The starting design is a 91-residue helical minibinder that rests mainly its first and third helices against strands and loops of its target, ribosomal protein L36 from Cyanophyceae.

Target sequence: MNRICQLAQLILDFYREEPKQLRQLAPLRNCKVFRRWGALYIRCHTQDTAAVLVDAALAIAEPVARLRLAKKIIILNNNTSVAMFPVDLSKIKV

Starting binder: SLKDLALNVDRNIDIFYMYQDLLVAAMEAGDKDAVEEAKKLYTRSYNALMSSARIFEREVKRQGSGMKLPEDIREDLQFAVEDMKILKAMQ

Predicted starting complex, target first:
């Protein structure tokens, strides 16, 4: 199994005891998650899925920051970037 | 077997991206010797990956099989080609 499948599983496992976040991030199971050049990419197949994940940006960023997976997250609708956000530890910690 | 060859391609993809992570870490640390070593390992892993894909394709032809690499593996190969172009542009 390639690293891309592992990254999606790592993010979802972070919330394994948090059913609210698991429901919010459920669309991630239908996305390809991979790293390239220090950024974490989430490729979605529809615009609706991409919009859901953009709205969930803080929930995605928390495990990415805590597990130090990347410094930036990029959401793709197929091959088109629809959002990019940095991983900001000061926002996550409150 | 063709399944074993496809799994080997997938394993080489994992190794390729492991060395990309190493290269990124070396560049972020500013360690020029580590960057040079990581570039060598990354390039070697790319060559091994492409070789394993060619071996799969050759065996498919030899057996007259209609088998193709899974879609996600084919996408990862396309990204690997693009990422090597990025590395060469950095030099």
């Amino acid at each position: 199994m390639n690293r891309i499948c592992q990254l999606a599983q790592l993010i979802l496992d972070f919330y394994r005891e948090e059913p609210k976040q698991l429901r919010q991030l459920a669309p991630l199971r239908n996305c390809k998650v991979f790293r390239r050049w220090g950024a974490l990419y989430i490729r979605c197949h529809t615009q609706d899925t991409a919009a859901v994940l953009v709205d969930a940006a803080l929930a995605i960023a928390e495990p990415v920051a805590r597990l130090r997976l990347a410094k930036k997250i990029i959401i793709l609708n197929n091959n088109t970037s629809v959002a990019m956000f940095p991983v900001d530890l000061s926002k996550i910690k409150v | 077997s063709l399944k074993d060859l496809a799994l080997n391609v997938d394993r080489n993809i994992d190794i390729f991206y492991m060395y990309q992570d190493l290269l990124v870490a070396a560049m972020e640390a500013g360690d020029k010797d580590a960057v040079e070593e990581a570039k060598k390992l990354y390039t070697r892993s790319y060559n091994a990956l492409m070789s394993s894909a060619r071996i799969f394709e050759r065996e498919v032809k030899r057996q007259g099989s209609g088998m193709k690499l899974p879609e996600d593996i084919r996408e990862d190969l396309q990204f690997a080609v693009e990422d090597m172009k990025i590395l060469k542009a950095m030099q």

Binder residues Q20, L23, V24, Y42, D83, I86 and M90 gather around the target's loop residue W37, while binder F79 lies against target F34, R36 and R43. Acidic binder side chains pair with the target's K32, R35, R36 and K71.

All structures and changes in binding are computed, not measured. Each variant is compared with the baseline, the best design so far.

Can E75D be regarded as beneficial for engagement of the target?

Prediction: No, it is inconsequential. The shorter acid in helix 3 pairs with target R43 instead of K32, apparently an even trade of salt bridges. The baseline stays.

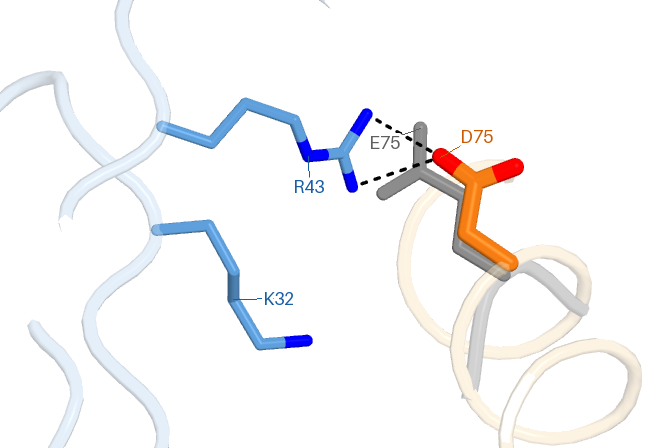
E75D beside target K32 and R43, with the old side chain gray, the new one orange and target residues blue. Only one of the repeated predictions is pictured each time, with dashes for its possible hydrogen bonds; the discussion ignores those that don't recur across predictions.

Will the target be bound less tightly after D21A/F79Q?

Prediction: Yes, less tightly. The swaps remove the acid that pairs with target R35 and the ring that covers target F34, R36 and R43. Either loss could matter, and the variant cannot be reliably placed on the target.

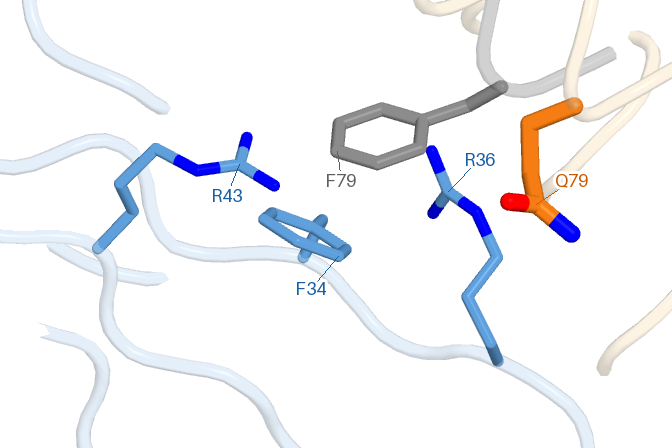
F79Q with target F34, R36 and R43.

Would D72Y strengthen how the binder grips the target?

Prediction: No, binding stays roughly where it was. In helix 3, the aspartate only grazes target N2 and K32, and the tyrosine only grazes K32 and R43. Binder Y17 gains contact with target R36 while binder E75 loses its salt bridge, changes that may cancel.

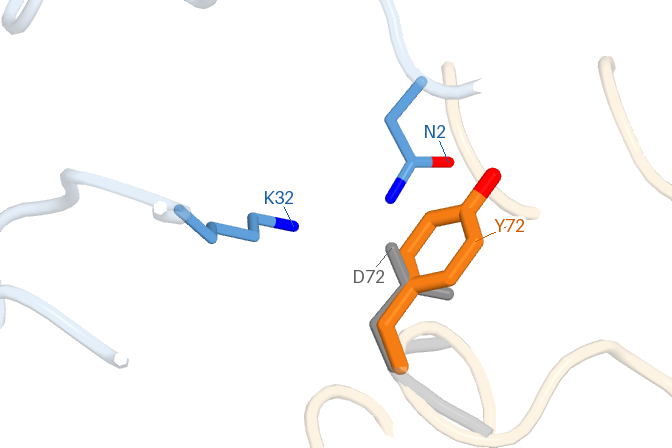
D72Y near target N2 and K32, with the old binder overlaid on the new pose.

Does the Q20K variant gain or lose affinity for the target?

Prediction: It loses a great deal of affinity. Binder Q20, in helix 1, lies against target W37 and hydrogen-bonds to its backbone. No dependable pose emerges for lysine, which may fail to reproduce that bond while bringing positive charge near target R35 and R36.

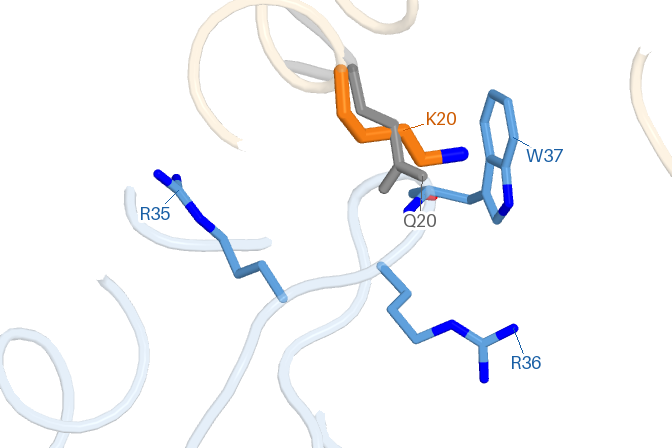
Q20K overlaid on the earlier pose, with target R35, R36 and W37.

Can E28D/Y42P be regarded as beneficial for engagement of the target?

Prediction: Yes, it is beneficial, and both swaps enter the baseline. Binder D28 keeps the salt bridge to target K71, while P42 in helix 2 gives up tyrosine's contact with target W37. Binder Y17, D21 and E75 gain packing against target R36, R35 and N79, respectively, though E75 parts from target K32 and binder M90 from W37. Proline usually disturbs helices, so the interface may be resettling, but neither swap can be credited alone.

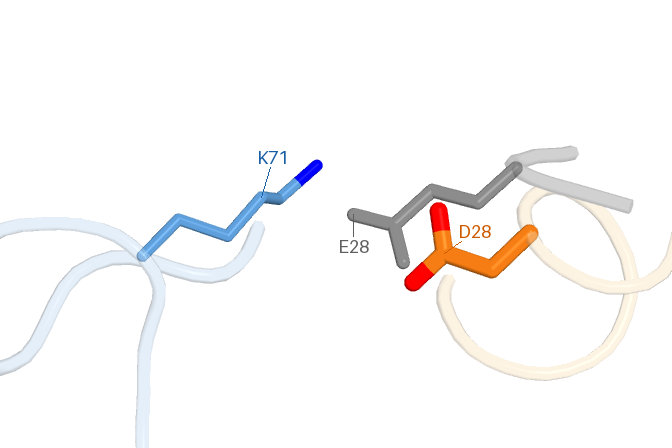
E28D with target K71.

Will the target be bound less tightly after Q20D?

Prediction: Yes, far less tightly, with no trustworthy pose. Binder Q20 touches target R36 and W37, and aspartate may be too short to make its bond to the W37 backbone. Since both charges fare badly here, glutamine's reach and neutral amide probably matter.

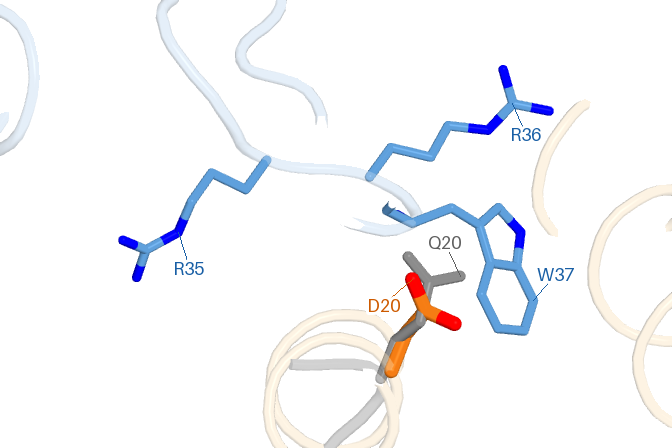
Q20D overlaid on the earlier pose, with target R35, R36 and W37.

Would A25R strengthen how the binder grips the target?

Prediction: Yes, it strengthens binding and is carried forward. Alanine makes no lasting contact from helix 1, whereas arginine hydrogen-bonds to the backbone of target loop residues R68 and L69. Those bonds seem to outweigh repulsion from nearby target R35. Among other adjustments, binder Y17 moves from target R36 to F34, and binder D72 gains a hydrogen bond to target H45.

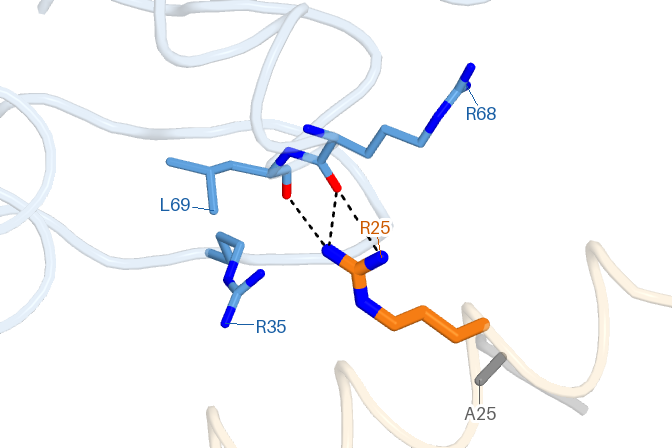
A25R with target R35, R68 and L69.

Does the Y17W variant gain or lose affinity for the target?

Prediction: It gains affinity and becomes the baseline. Tyrosine at this helix 1 position rests on target F34, while tryptophan spans both F34 and R36, which plausibly explains the gain. Binder M90 also returns to target W37, although binder D83 loses its packing against R36.

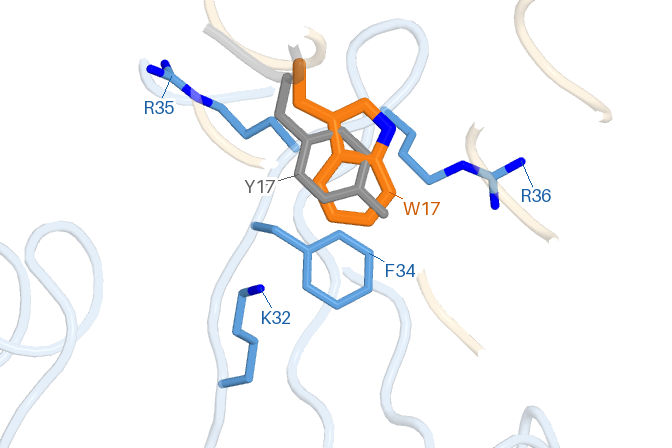
Y17W with target K32, F34, R35 and R36.

Can F79I/I86A be regarded as beneficial for engagement of the target?

Prediction: No, it is highly detrimental. Binder F79 covers target F34, R36 and L76, but isoleucine merely brushes R36. Binder A86 still touches target W37, so the missing ring is the likelier cause, though the two helix 3 swaps are not tested separately.

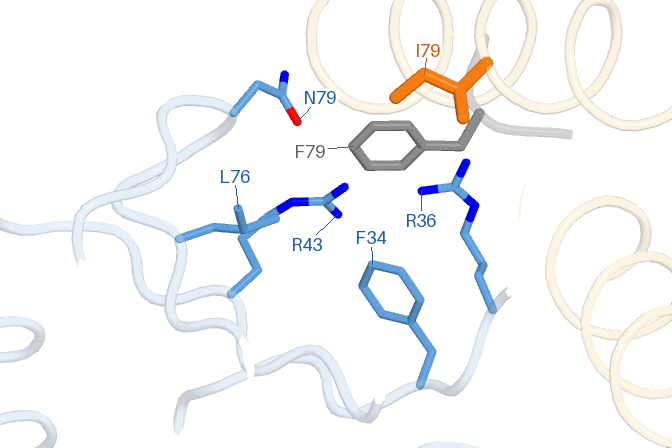
F79I with target F34, R36, R43, L76 and N79.

Will the target be bound less tightly after Q20M/F79Q?

Prediction: Yes, less tightly. Binder M20 stays against target W37 but lacks the hydrogen bond to its backbone. Binder Q79 touches and hydrogen-bonds to target R36, yet leaves F34 and L76. The new bond apparently cannot repay the combined losses.

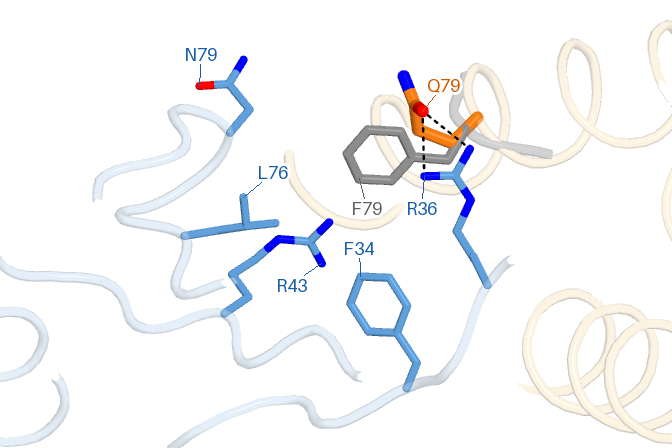
F79Q with target F34, R36, R43, L76 and N79.

Would W17F/P42F/R74E strengthen how the binder grips the target?

Prediction: Yes, it strengthens binding, and all three swaps are kept. Binder F17 still spans target F34 and R36, and positions 42 and 74 make no stable target contact before or after. Binder L23 replaces L87 against target W37, and binder D83 again nestles against R36. The contacts offer no clear explanation. Removing proline may steady helix 2, and glutamate may suit this positively charged target.

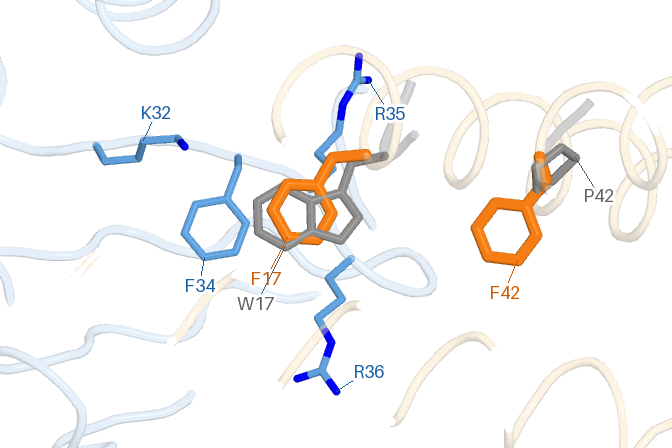
W17F and P42F with target K32, F34, R35 and R36.

Does the D83N variant gain or lose affinity for the target?

Prediction: It loses affinity sharply, and its placement becomes uncertain. From helix 3, binder D83 forms a salt bridge with target R36 and a hydrogen bond with W37, fitting against both. Asparagine is similar in size but neutral, which suggests that the charge is crucial.

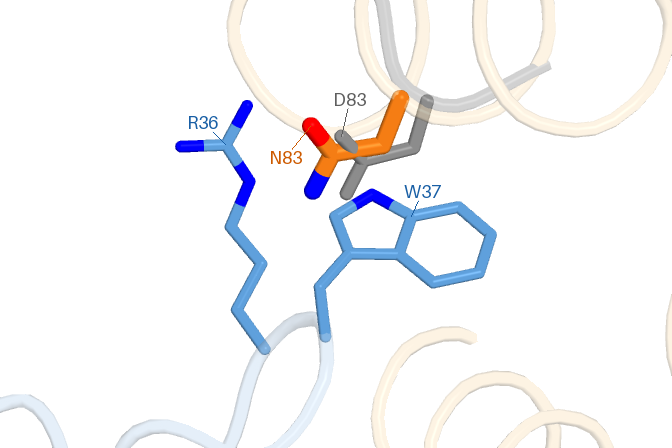
D83N overlaid on the earlier pose, with target R36 and W37.

Can R25K/F79Y/D83S be regarded as beneficial for engagement of the target?

Prediction: No, it is strongly detrimental, and no reliable pose results. Serine cannot form the salt bridge to target R36, which, judging by D83N, may be explanation enough. The effects of lysine on the bonds to target R68 and L69, and of a hydroxyl on the binder's ring at 79, remain unresolved.

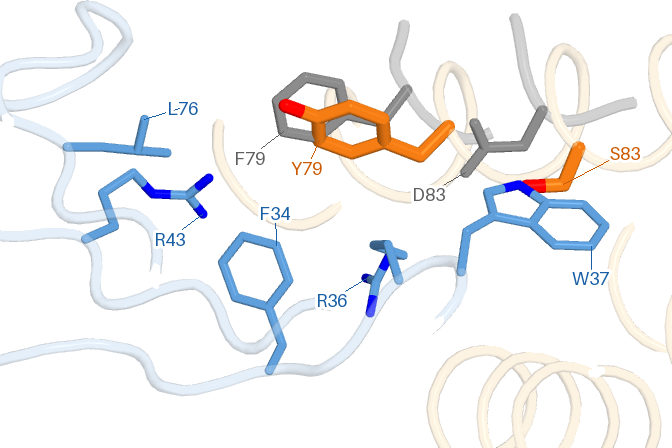
F79Y and D83S with target F34, R36, W37, R43 and L76.

Will the target be bound less tightly after Q20V/F79E/D83E?

Prediction: Yes, much less tightly. Valine's side chain cannot hydrogen-bond to the backbone of target W37, binder E79 offers no ring to target F34, and binder E83 keeps its charge but may be too long for its place beside target R36. With the pose uncertain, the blame cannot be divided.

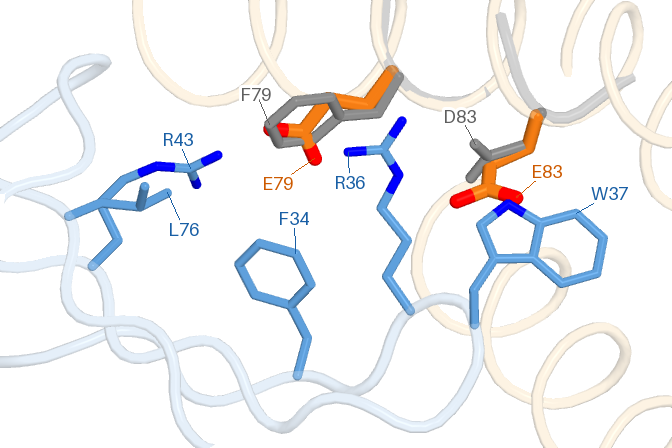
F79E and D83E overlaid on the earlier pose, with target F34, R36, W37, R43 and L76.

Would D21Y strengthen how the binder grips the target?

Prediction: No, it greatly weakens the grip. Helix 1 loses its salt bridge to target R35, and the tyrosine lies against target G38, L69 and A70 instead. The binder shifts, separating its D10 and D14 from target K32 and its F17 from target F34. The small acid thus appears to help hold the helix in register.

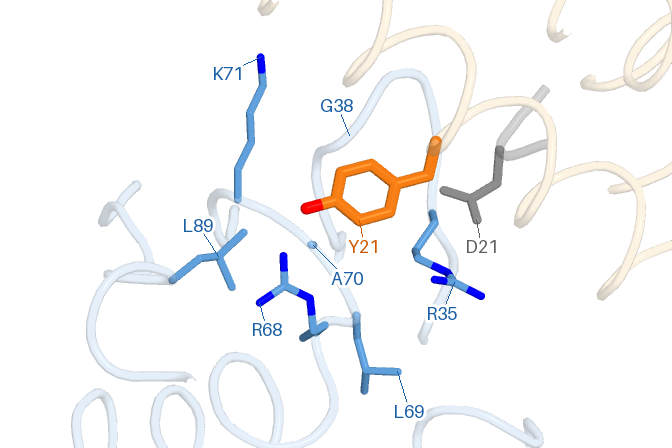
D21Y with target residues including R35, G38, L69 and A70.

Does the I13Y/V24M/R25Y variant gain or lose affinity for the target?

Prediction: It loses affinity heavily and cannot be placed with confidence. In the baseline, binder I13 hardly reaches target K32, V24 sits against target W37, and R25 bonds to the backbone of target R68 and L69. Losing arginine's bonds or crowding W37 could each contribute.

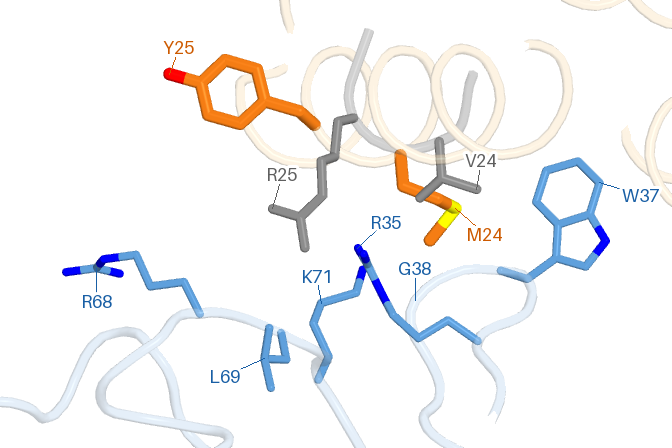
V24M and R25Y with target R35, W37, G38, R68, L69 and K71.

Can F79N be regarded as beneficial for engagement of the target?

Prediction: No, it is severely detrimental. The asparagine touches and hydrogen-bonds to target R36 but gives up F34 and L76. Binder D14, F17 and D72 also lose contacts with target K32, F34 and H45, respectively. This single swap suggests that a polar bond is a poor substitute for the ring's broad nonpolar surface.

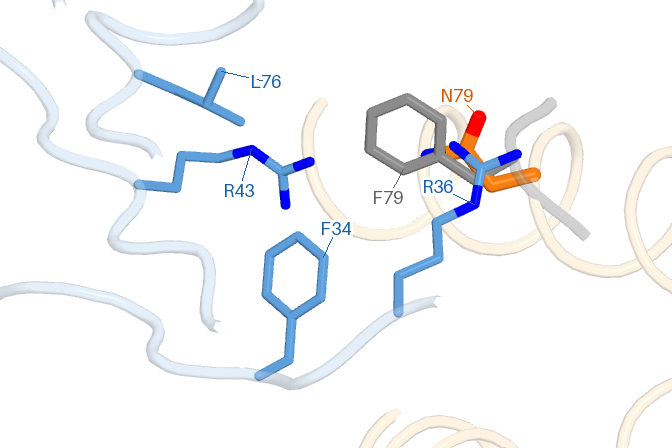
F79N with target F34, R36, R43 and L76.

The best design overall is the W17F/P42F/R74E variant, which differs from the start by Y17F/A25R/E28D/Y42F/R74E. It is predicted to bind far better than the start, with a confidently modelled interface.

Final binder: SLKDLALNVDRNIDIFFMYQDLLVRAMDAGDKDAVEEAKKLFTRSYNALMSSARIFEREVKRQGSGMKLPEDIEEDLQFAVEDMKILKAMQ

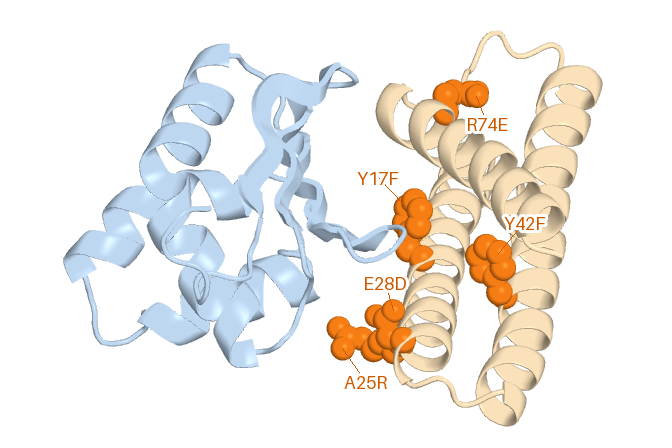
The whole final complex, with the target pale blue, the binder pale orange and side chains that differ from the start as orange spheres.

The predictions favor a binder that encloses target W37 and covers neighboring F34 and R36. On the binder, that means glutamine at 20 for the backbone hydrogen bond, aspartate at 83 to engage both R36 and W37, phenylalanine at 79 and an aromatic ring at 17. Nonpolar side chains at 23, 24, 86 and 90 complete the enclosure.

Around this core, they favor binder D21 facing target R35, binder R25 reaching the backbone of target R68 and L69, and acids opposite target K32, R43 and K71. Binder positions 72 and 75 tolerate the swaps tried. The changes to avoid, by these predictions, are a charge at 20, a bulky ring at 21, a nonaromatic side chain at 79 and a neutral one at 83.